The target is an AtuA-like ferredoxin-fold domain-containing protein from Pseudomonadota. The site spans several β-strands, their adjoining loops and the arginine-rich N-terminal segment. The binder is a 120-residue nanobody, numbered sequentially along its chain rather than by an antibody scheme. All structures and binding effects here are computed, not measured.

Target sequence: MRGLAARRPPACAESGEDQEEVRLIALAWSRSGDKGNLSNIGLVARKAEWLPLLWSRVTPERVHAYFAHLVHGKVERFYLPGTASMNLLLHEALDGGGPSSMRLDPLGKGRGQMLLDMTVPVPRSVAAEVRRRS

Starting nanobody: QVQLVESGGGLVQPGGSLRLSCAASGFIFFVYGMSWVRQAPGEGFEWVSSIDPFELKFDGDSAKGRFTTSRDDAKNTLYLQMSNLQPEDTGVYYCATGGAYSDEDEYESWGQGTQVTVSS

The predicted pose of the binder on its target:
């Protein structure tokens, strides 16, 4: 039986290609849930080849800044290539497990759906593909 | 340290049922996808089913209609409910973490397995 081993995400090469801002909803879909004061957000890449890009852009620092008024602890992230996804774990999240989290959006929009509005820079070629798919 | 401990295997007659459990420790269970994998005698590993952190389920051909995977994140436990078992279901059943990676840790683990034997 093999011991614990995991595949590290590939480095996303820094490119001289021009960058263009797109919303995460163009690159991924999301799910979220809470356990106590922990919040778990899953991002599933719409194309498996975009997962490394998502990983390089959706950093703990960027997510913490985006949710600065809600998250008082650290943000961890997990690379899940088998399902073309990544997960974020938000520590000490304000309203992280209660009905008040759902009251931030009366229509039931969770933190995963909120995160999809965050913009990230992507290479121009990726932005062009995003526009073709819309 | 990551530990995965399967239990609930045993000897059962064809058509019978078993419920397997996998107790997990040493990692943040509820952020990982989990899988059941089996190995029949003299065969390679066969994927049985998976469940993601949000309880979305994926079944292999052998599991469809007969096996149900579930998880209890409060108890850090993965389950496989098996019904209508047949002799070809005989094998060692393993629970495994999906190939997950964090900035601080690397994970890919298998338990020791639990034997399921289906014979009259």
């Amino acid at each position: 039986m093999r011991g614990l081993a995991a595949r590290r995400p590939p480095a996303c090469a820094e490119s001289g290609e021009d960058q263009e801002e797109v919303r995460l909803i163009a690159l991924a879909w999301s799910r979220s849930g809470d356990k106590g004061n922990l919040s778990n957000i899953g991002l599933v890449a719409r194309k498996a080849e975009w997962l490394p890009l998502l990983w390089s852009r959706v950093t703990p620092e960027r997510v913490h800044a985006y949710f600065a008024h809600l998250v008082h602890g650290k943000v961890e992230r997990f690379y899940l290539p088998g399902t073309a996804s990544m997960n974020l774990l938000l520590h000490e999240a304000l309203d992280g497990g209660g009905p008040s989290s759902m009251r931030l959006d009366p229509l039931g929009k969770g933190r995963g759906q909120m995160l999809l509005d965050m913009t990230v820079p992507v290479p121009r070629s990726v932005a062009a593909e995003v526009r073709r798919r819309s | 340290q990551v530990q995965l401990v399967e239990s609930g295997g045993g000897l059962v007659q064809p058509g019978g049922s078993l419920r397997l459990s996998c107790a997990a420790s040493g990692f943040i269970f509820f952020v990982y996808g989990m899988s059941w994998v089996r190995q029949a005698p003299g065969e390679g590993f066969e994927w049985v089913s998976s469940i993601d952190p949000f309880e979305l389920k994926f079944d292999g051909d052998s599991a469809k209609g007969r096996f149900t995977t579930s998880r209890d994140d409060a108890k850090n436990t993965l389950y496989l409910q098996m019904s209508n078992l047949q002799p070809e279901d005989t094998g060692v059943y393993y629970c495994a973490t999906g190939g997950a990676y964090s900035d601080e840790d690397e994970y890919e683990s298998w338990g020791q397995g639990t034997q399921v034997t289906v014979s009259s």

In the starting model, CDR1 and CDR2 sit around target N40, while CDR3 runs along target R77 to Y79 and reaches the N-terminal segment. Each design adds substitutions to the parent, meaning the best nanobody so far.

## Design 1: F30Y + P53I

In CDR1, F30 rests against target K35, L38 and N40, with a backbone hydrogen bond to N40. P53 in CDR2 grazes target N40 and N87. The predicted binding outlook for F30Y + P53I is negative, so the starting nanobody remains the parent. The variant has no reliable placement, leaving the effects of the added hydroxyl and the lost proline ring unresolved.

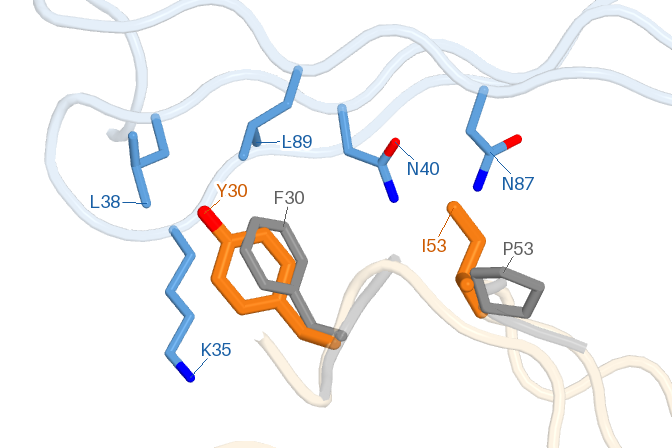
F30Y + P53I overlaid on the parent's pose, with old side chains in gray, new ones in orange and target K35, L38, N40 and N87 in blue. These views use one predicted model apiece and draw its polar contacts as dashes; the description keeps to bonds found in a majority of the models.

## Design 2: E108D

E108 in CDR3 forms a salt bridge with target R2 and contacts target A5. The computed consequence of E108D for complex formation is essentially none, and the parent stays. Aspartate keeps the charge on a shorter side chain, but the pose is too uncertain to show whether the bridge survives.

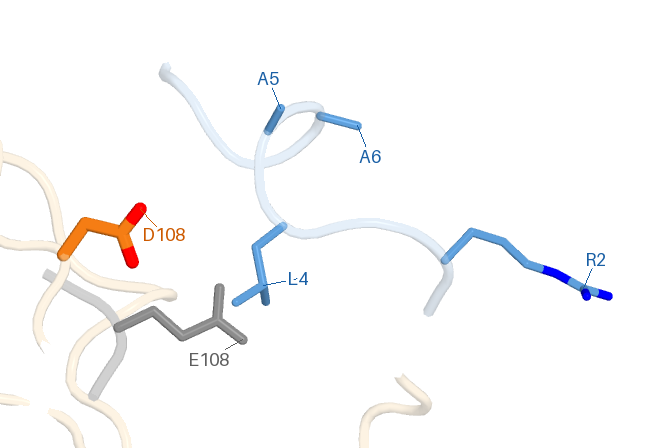
E108D with target R2, L4, A5 and A6.

## Design 3: G98E + A100G

In CDR3, G98 has no stable target contact, and A100 only brushes target A6, Y79 and L80. G98E + A100G seems to enhance predicted affinity greatly, and this design becomes the parent.

E98 forms a salt bridge with target R7, lies against L80 and hydrogen-bonds to the backbone of G82, while binder G100 makes no lasting contact. The pose shifts, bringing binder S50, P53 and L56 onto target G82, N87 and V44, respectively, and binder F30 loses its backbone hydrogen bond. An acid beside the basic N-terminal segment plausibly helps, and glycine may let the loop settle, but neither substitution is tested alone.

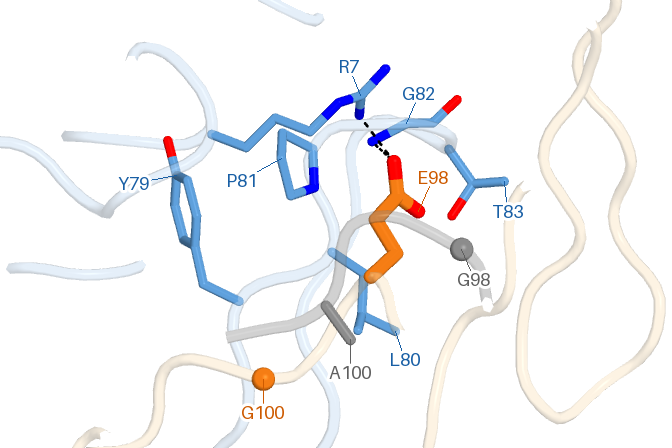
G98E + A100G with target R7, Y79, L80 and G82.

## Design 4: Y107F

Y107 in CDR3 makes no persistent contact with the target. Against the parent, Y107F is predicted to give a much poorer binder and is not kept. F107 also stays off the target. Binder E98 loses its salt bridge to target R7, while binder F54 gains a backbone hydrogen bond to target R31. Removing the hydroxyl may alter the loop's shape, but direct contacts do not explain the loss.

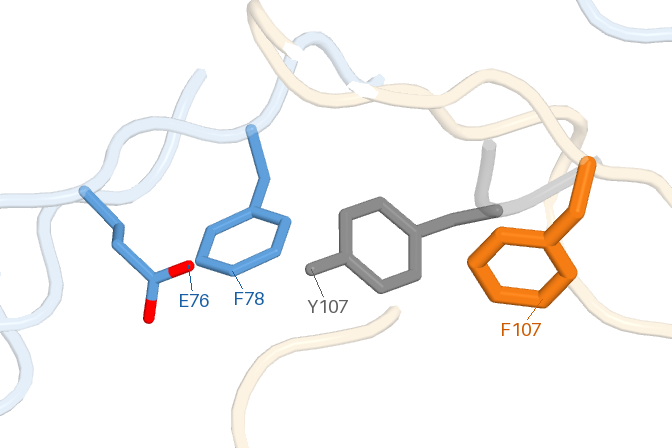
Y107F with target E76 and F78.

## Design 5: I28L + F54N + E98Y

I28 in CDR1 grazes target L89, and F54 in CDR2 covers target R31, S32, N40, I41 and G42. Binder E98 engages target R7, L80 and G82. The modelled binding outlook for I28L + F54N + E98Y is strongly negative, and the parent stands. No dependable pose emerges. Losing either the aromatic packing at 54 or the charge at 98 could be responsible.

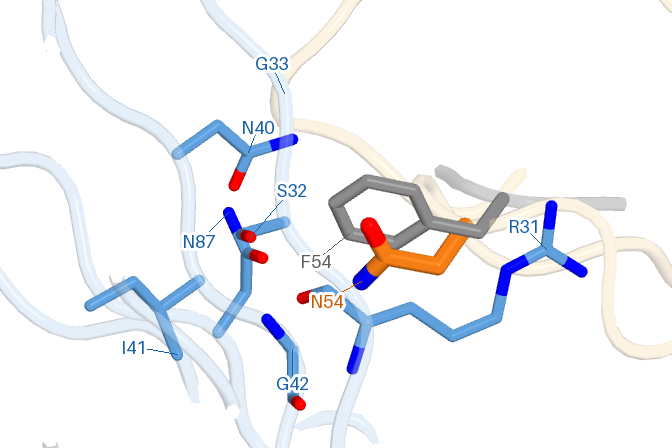
F54N with target R31, S32, N40, I41 and G42.

## Design 6: D105P

D105 in CDR3 forms a salt bridge with target R8. For complex formation, D105P brings a large predicted loss and is dropped. The variant cannot be placed with confidence. Proline removes the charge and restricts the backbone, and either change might disturb this loop.

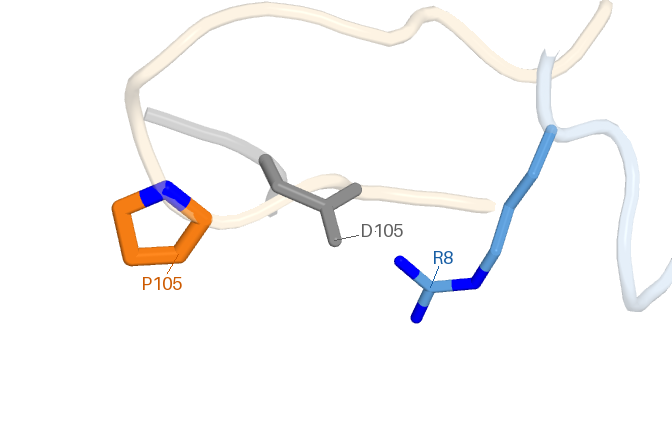
D105P with target R8.

## Design 7: D52G + Y107F

D52 in CDR2 forms a salt bridge with target R31 and leans on target T83, while binder Y107 has no stable partner. D52G + Y107F seems to diminish computed affinity, so the parent is unchanged.

G52 only brushes target T83, and F107 grazes target R7. Binder F30 gains contact with target L89, but binder V31 loses its backbone hydrogen bond to target N87, and binder S50 and F54 lose some packing. The drop is milder than with Y107F alone, so the missing salt bridge is not an obvious cause.

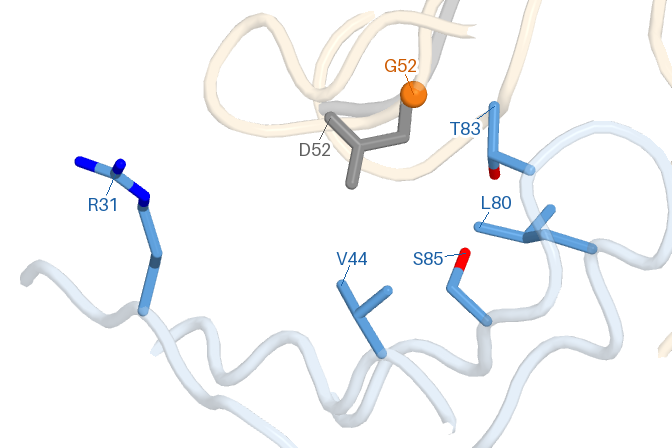
D52G with target R31, V44, L80 and T83.

## Design 8: L56W + Y107V

L56 in CDR2 sits against target V44 and T83, and binder Y107 lacks a regular contact. Compared with the parent, L56W + Y107V is predicted to bind far more poorly and is discarded. W56 lies on target R31 instead, and V107 finds no partner. The pose shifts, and binder S50 and D52 lose their packing against target G82 and T83. Tryptophan may be too large for leucine's place, though the change at 107 could also contribute.

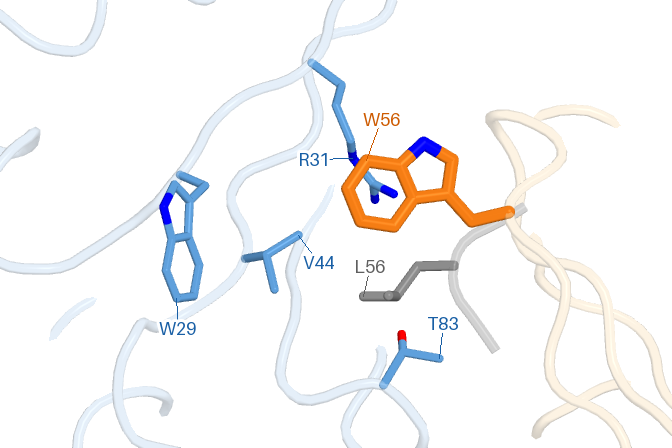
L56W with target W29, R31, V44 and T83.

## Design 9: F54S + Y101K

Binder F54 covers the patch around target N40, and Y101 in CDR3 lies along target R7, R8 and P9. The expected binding outlook for F54S + Y101K is strongly negative, and the parent is retained. There is no trustworthy pose. Serine offers little packing surface, and lysine would bring positive charge near the target's arginines, so both are plausible liabilities.

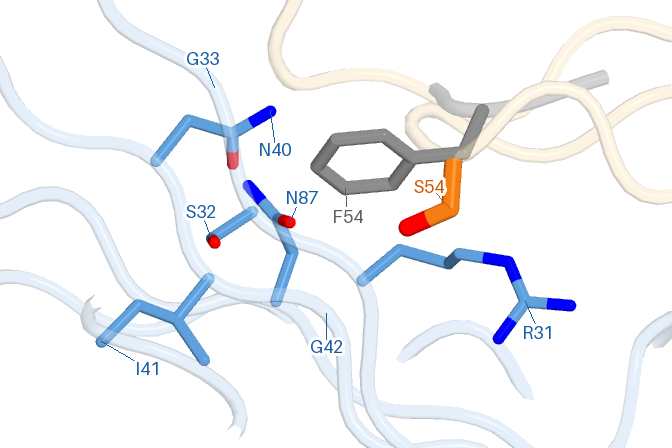
F54S with target R31, S32, N40, I41 and G42.

## Design 10: G33A + G99L + D103L

G33 in CDR1 lightly touches target L80. In CDR3, G99 skims target F78, Y79 and L80, and D103 forms a salt bridge with target R77. The modelled effect of G33A + G99L + D103L on complex formation is a large loss, and none is kept. The pose is uncertain, so crowding at the former glycines and loss of the bridge remain only possible explanations.

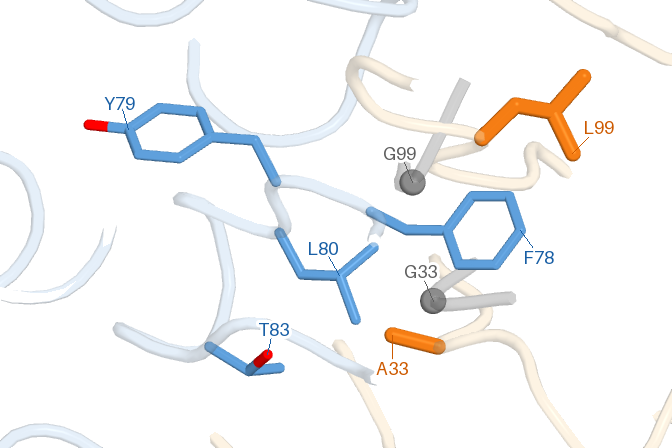
G33A + G99L with target F78, Y79, L80 and T83.

## Design 11: F54L

The ring of binder F54 contacts target R31, S32 and N40 through G42. F54L seems to reduce predicted affinity sharply, and the parent stays. No reliable pose results, but this substitution isolates position 54. Hydrophobicity alone appears insufficient: a flat ring probably fits against these strands better than a branched chain does.

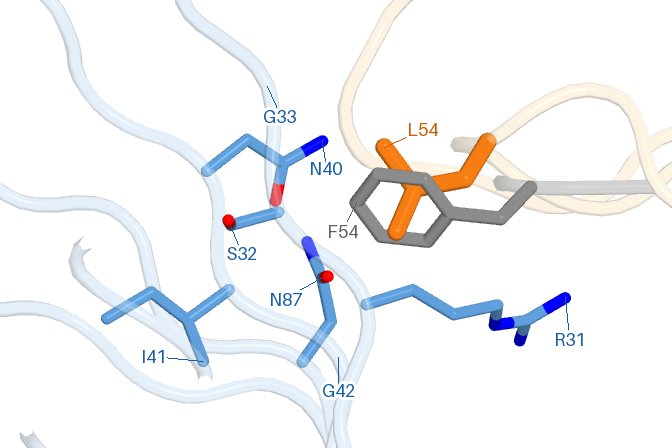
F54L with target R31, S32, N40, I41 and G42.

## Design 12: S50T + L56A + G99I

In CDR2, S50 contacts target G82, and L56 contacts target V44 and T83. Binder G99 skims target F78 to L80. Against the parent, S50T + L56A + G99I is predicted to leave a much weaker binder and is set aside.

In a shifted pose, T50 has no stable contact, A56 grazes target R31, and I99 meets target L4 and A6. Binder P53 comes away from target L80 and N87. Alanine may underfill its site, or isoleucine may push CDR3 off the strand.

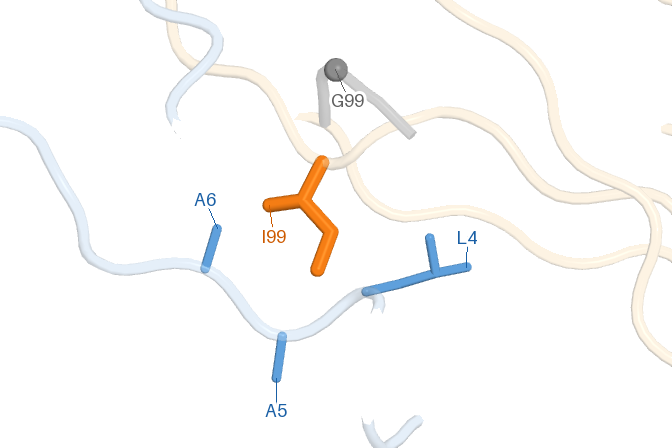
G99I with target L4, A5 and A6, the parent overlaid on the new pose.

## Design 13: D52G + S102D + Y107F

S102 in CDR3 only brushes target W55 and R77. Binder D52 engages target R31 and T83, and binder Y107 has no lasting contact. The predicted binding outlook for D52G + S102D + Y107F is positive, and all three pass into the new parent.

D102 forms both a salt bridge and a backbone-to-backbone hydrogen bond with target R77, while G52 and F107 in the binder make little or no contact. Binder G100 now pairs with the backbone of target Y79, and binder F54 regains its backbone bond to target R31, although the bridge from binder E98 to target R7 is lost. Only S102D separates this design from design 7, so it earns the credit in this background. It probably fastens CDR3 along the target strand.

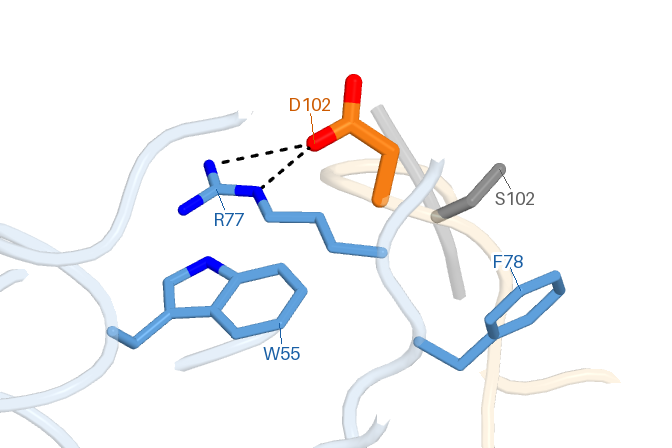
S102D with target W55, R77 and F78.

## Design 14: E98Q + E104D + E106W

In CDR3, E98 hydrogen-bonds to the backbone of target G82, and E104 grazes target R7 to P9. Binder E106 contacts target R7 and P81, pairing backbones with R7. The computed consequence of E98Q + E104D + E106W for the complex is a large loss, so design 13 remains the parent.

W106 spreads over target R7, R8, P9 and Y79 but lacks the backbone bond. Binder Q98 makes only glancing contacts, D104 has no stable ones, and D105 loses its bridge to target R8. Added packing apparently cannot offset the lost charge and hydrogen bonds beside this basic segment.

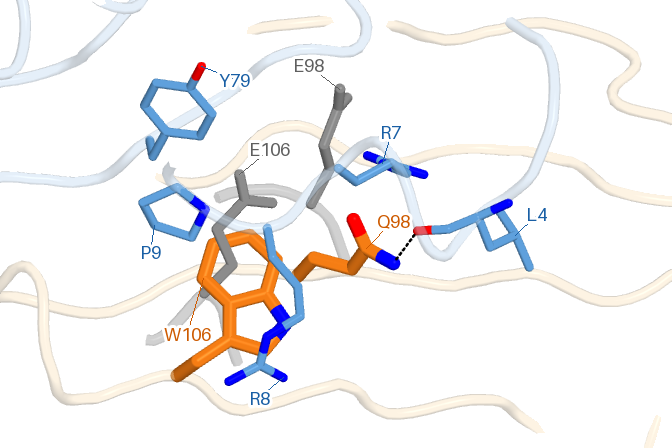
E98Q + E106W with target L4, R7, R8, P9 and Y79, the parent overlaid on the new pose.

## Design 15: F58V + E98D + D102G

F58 in CDR2 rests on target T83, while binder E98 and D102 bond to target G82 and R77, respectively. F58V + E98D + D102G seems to lower modelled affinity and is not carried forward.

V58 still contacts target T83, and D98 keeps the hydrogen bond while adding a salt bridge to target R7. Binder G102 only brushes target W55 and R77, and binder Y101 trades contacts with target E76 and F78 for a backbone bond to Y79. Losing D102 is a likely cause, given design 13, but it is not isolated here.

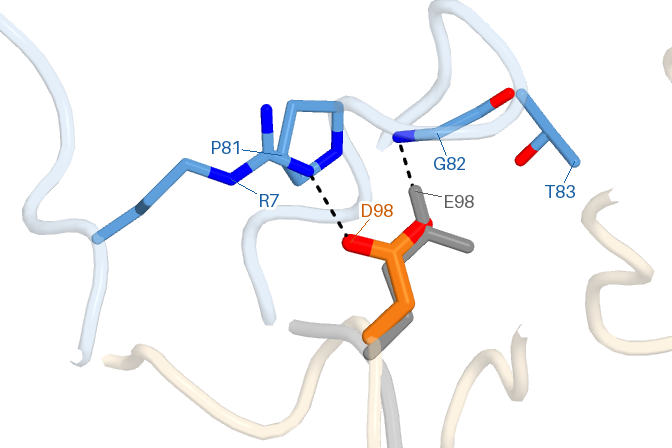
E98D with target R7, P81, G82 and T83.

## Design 16: D103W

D103 in CDR3 hydrogen-bonds to target W55 and forms a salt bridge with target R77. Relative to the parent, D103W is predicted to make a far poorer binder and is rejected. W103 lies against target W55 but makes neither polar interaction, and binder E106 loses contact with target P81. This spot appears to favor charge pairing over aromatic bulk.

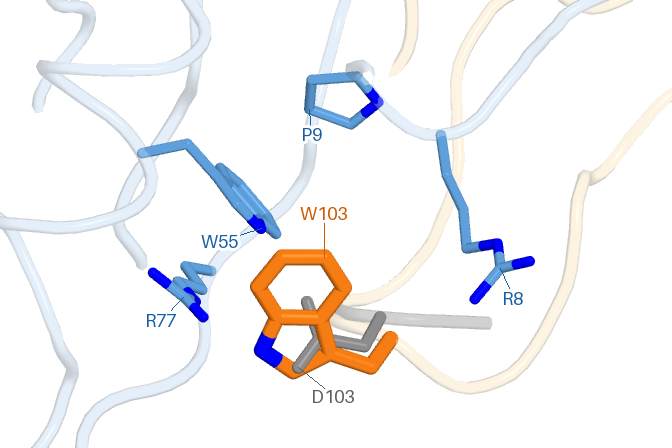
D103W with target R8, P9, W55 and R77.

## Design 17: L56I

In the parent, L56 of CDR2 touches target W29, V44 and T83. The computed binding outlook for L56I is positive, and it is kept. I56 retains target V44 and T83 but not W29, and binder F54 loses its backbone bond to target R31. The contacts do not explain the gain, though the more constrained β-branched side chain may fit better.

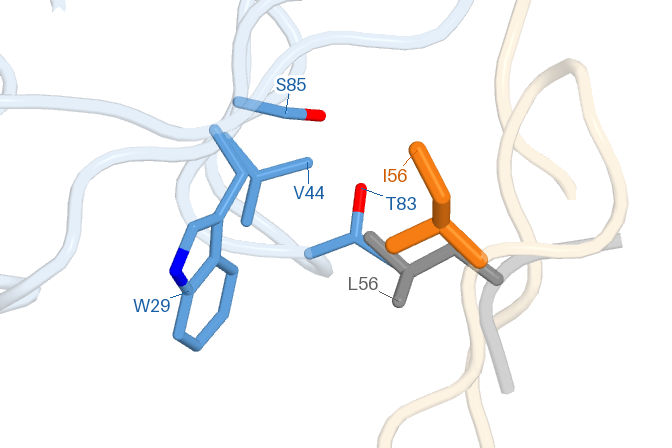
L56I with target W29, V44, T83 and S85.

## The resulting nanobody

Design 17 is the best overall and is predicted to bind far better than the start, with a confidently modelled interface. It carries D52G + L56I + G98E + A100G + S102D + Y107F.

Final sequence: QVQLVESGGGLVQPGGSLRLSCAASGFIFFVYGMSWVRQAPGEGFEWVSSIGPFEIKFDGDSAKGRFTTSRDDAKNTLYLQMSNLQPEDTGVYYCATEGGYDDEDEFESWGQGTQVTVSS

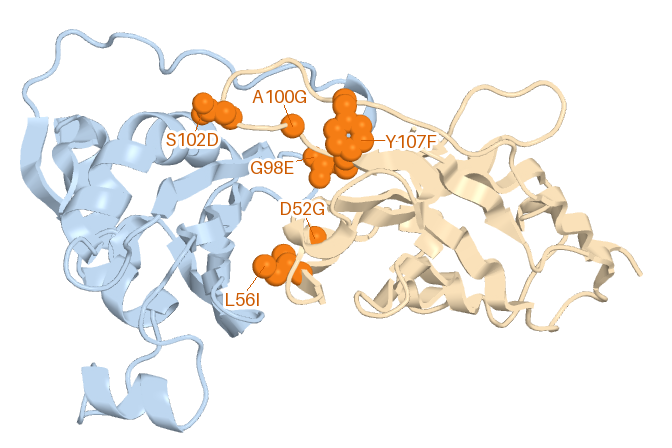
The final complex, with the target in pale blue, the binder in pale orange and side chains that differ from the start as orange spheres.

## What this target wants

The predictions favor an acidic CDR3 laid along the target strand from R77 to Y79. Binder G100 and D102 pair with that backbone, D102 and D103 bridge to target R77, and D105 and E108 bridge to target R8 and R7. The evidence is clearest for aspartate at 102, 103 and 105. Glutamate at 98, reaching target G82, also looks favorable, though it only ever changes alongside other residues.

Elsewhere the models favor well-fitted hydrophobic side chains: phenylalanine at 54 over target R31, S32 and N40 to G42, and isoleucine at 56 against target V44 and T83. Binder F30, V31 and Y32 together cover target F78 and L89, while framework V37, W47 and W110 meet the target's N-terminus.

The predictions argue against removing the ring at 54, or replacing the contacting CDR3 acids with bulky residues or proline. Much larger or smaller residues at 56 and bulk at 99 also look unfavorable, although only in combined substitutions. Position 107 calls for care despite making little contact, since Y107F is part of the best design yet is predicted to weaken binding sharply on its own.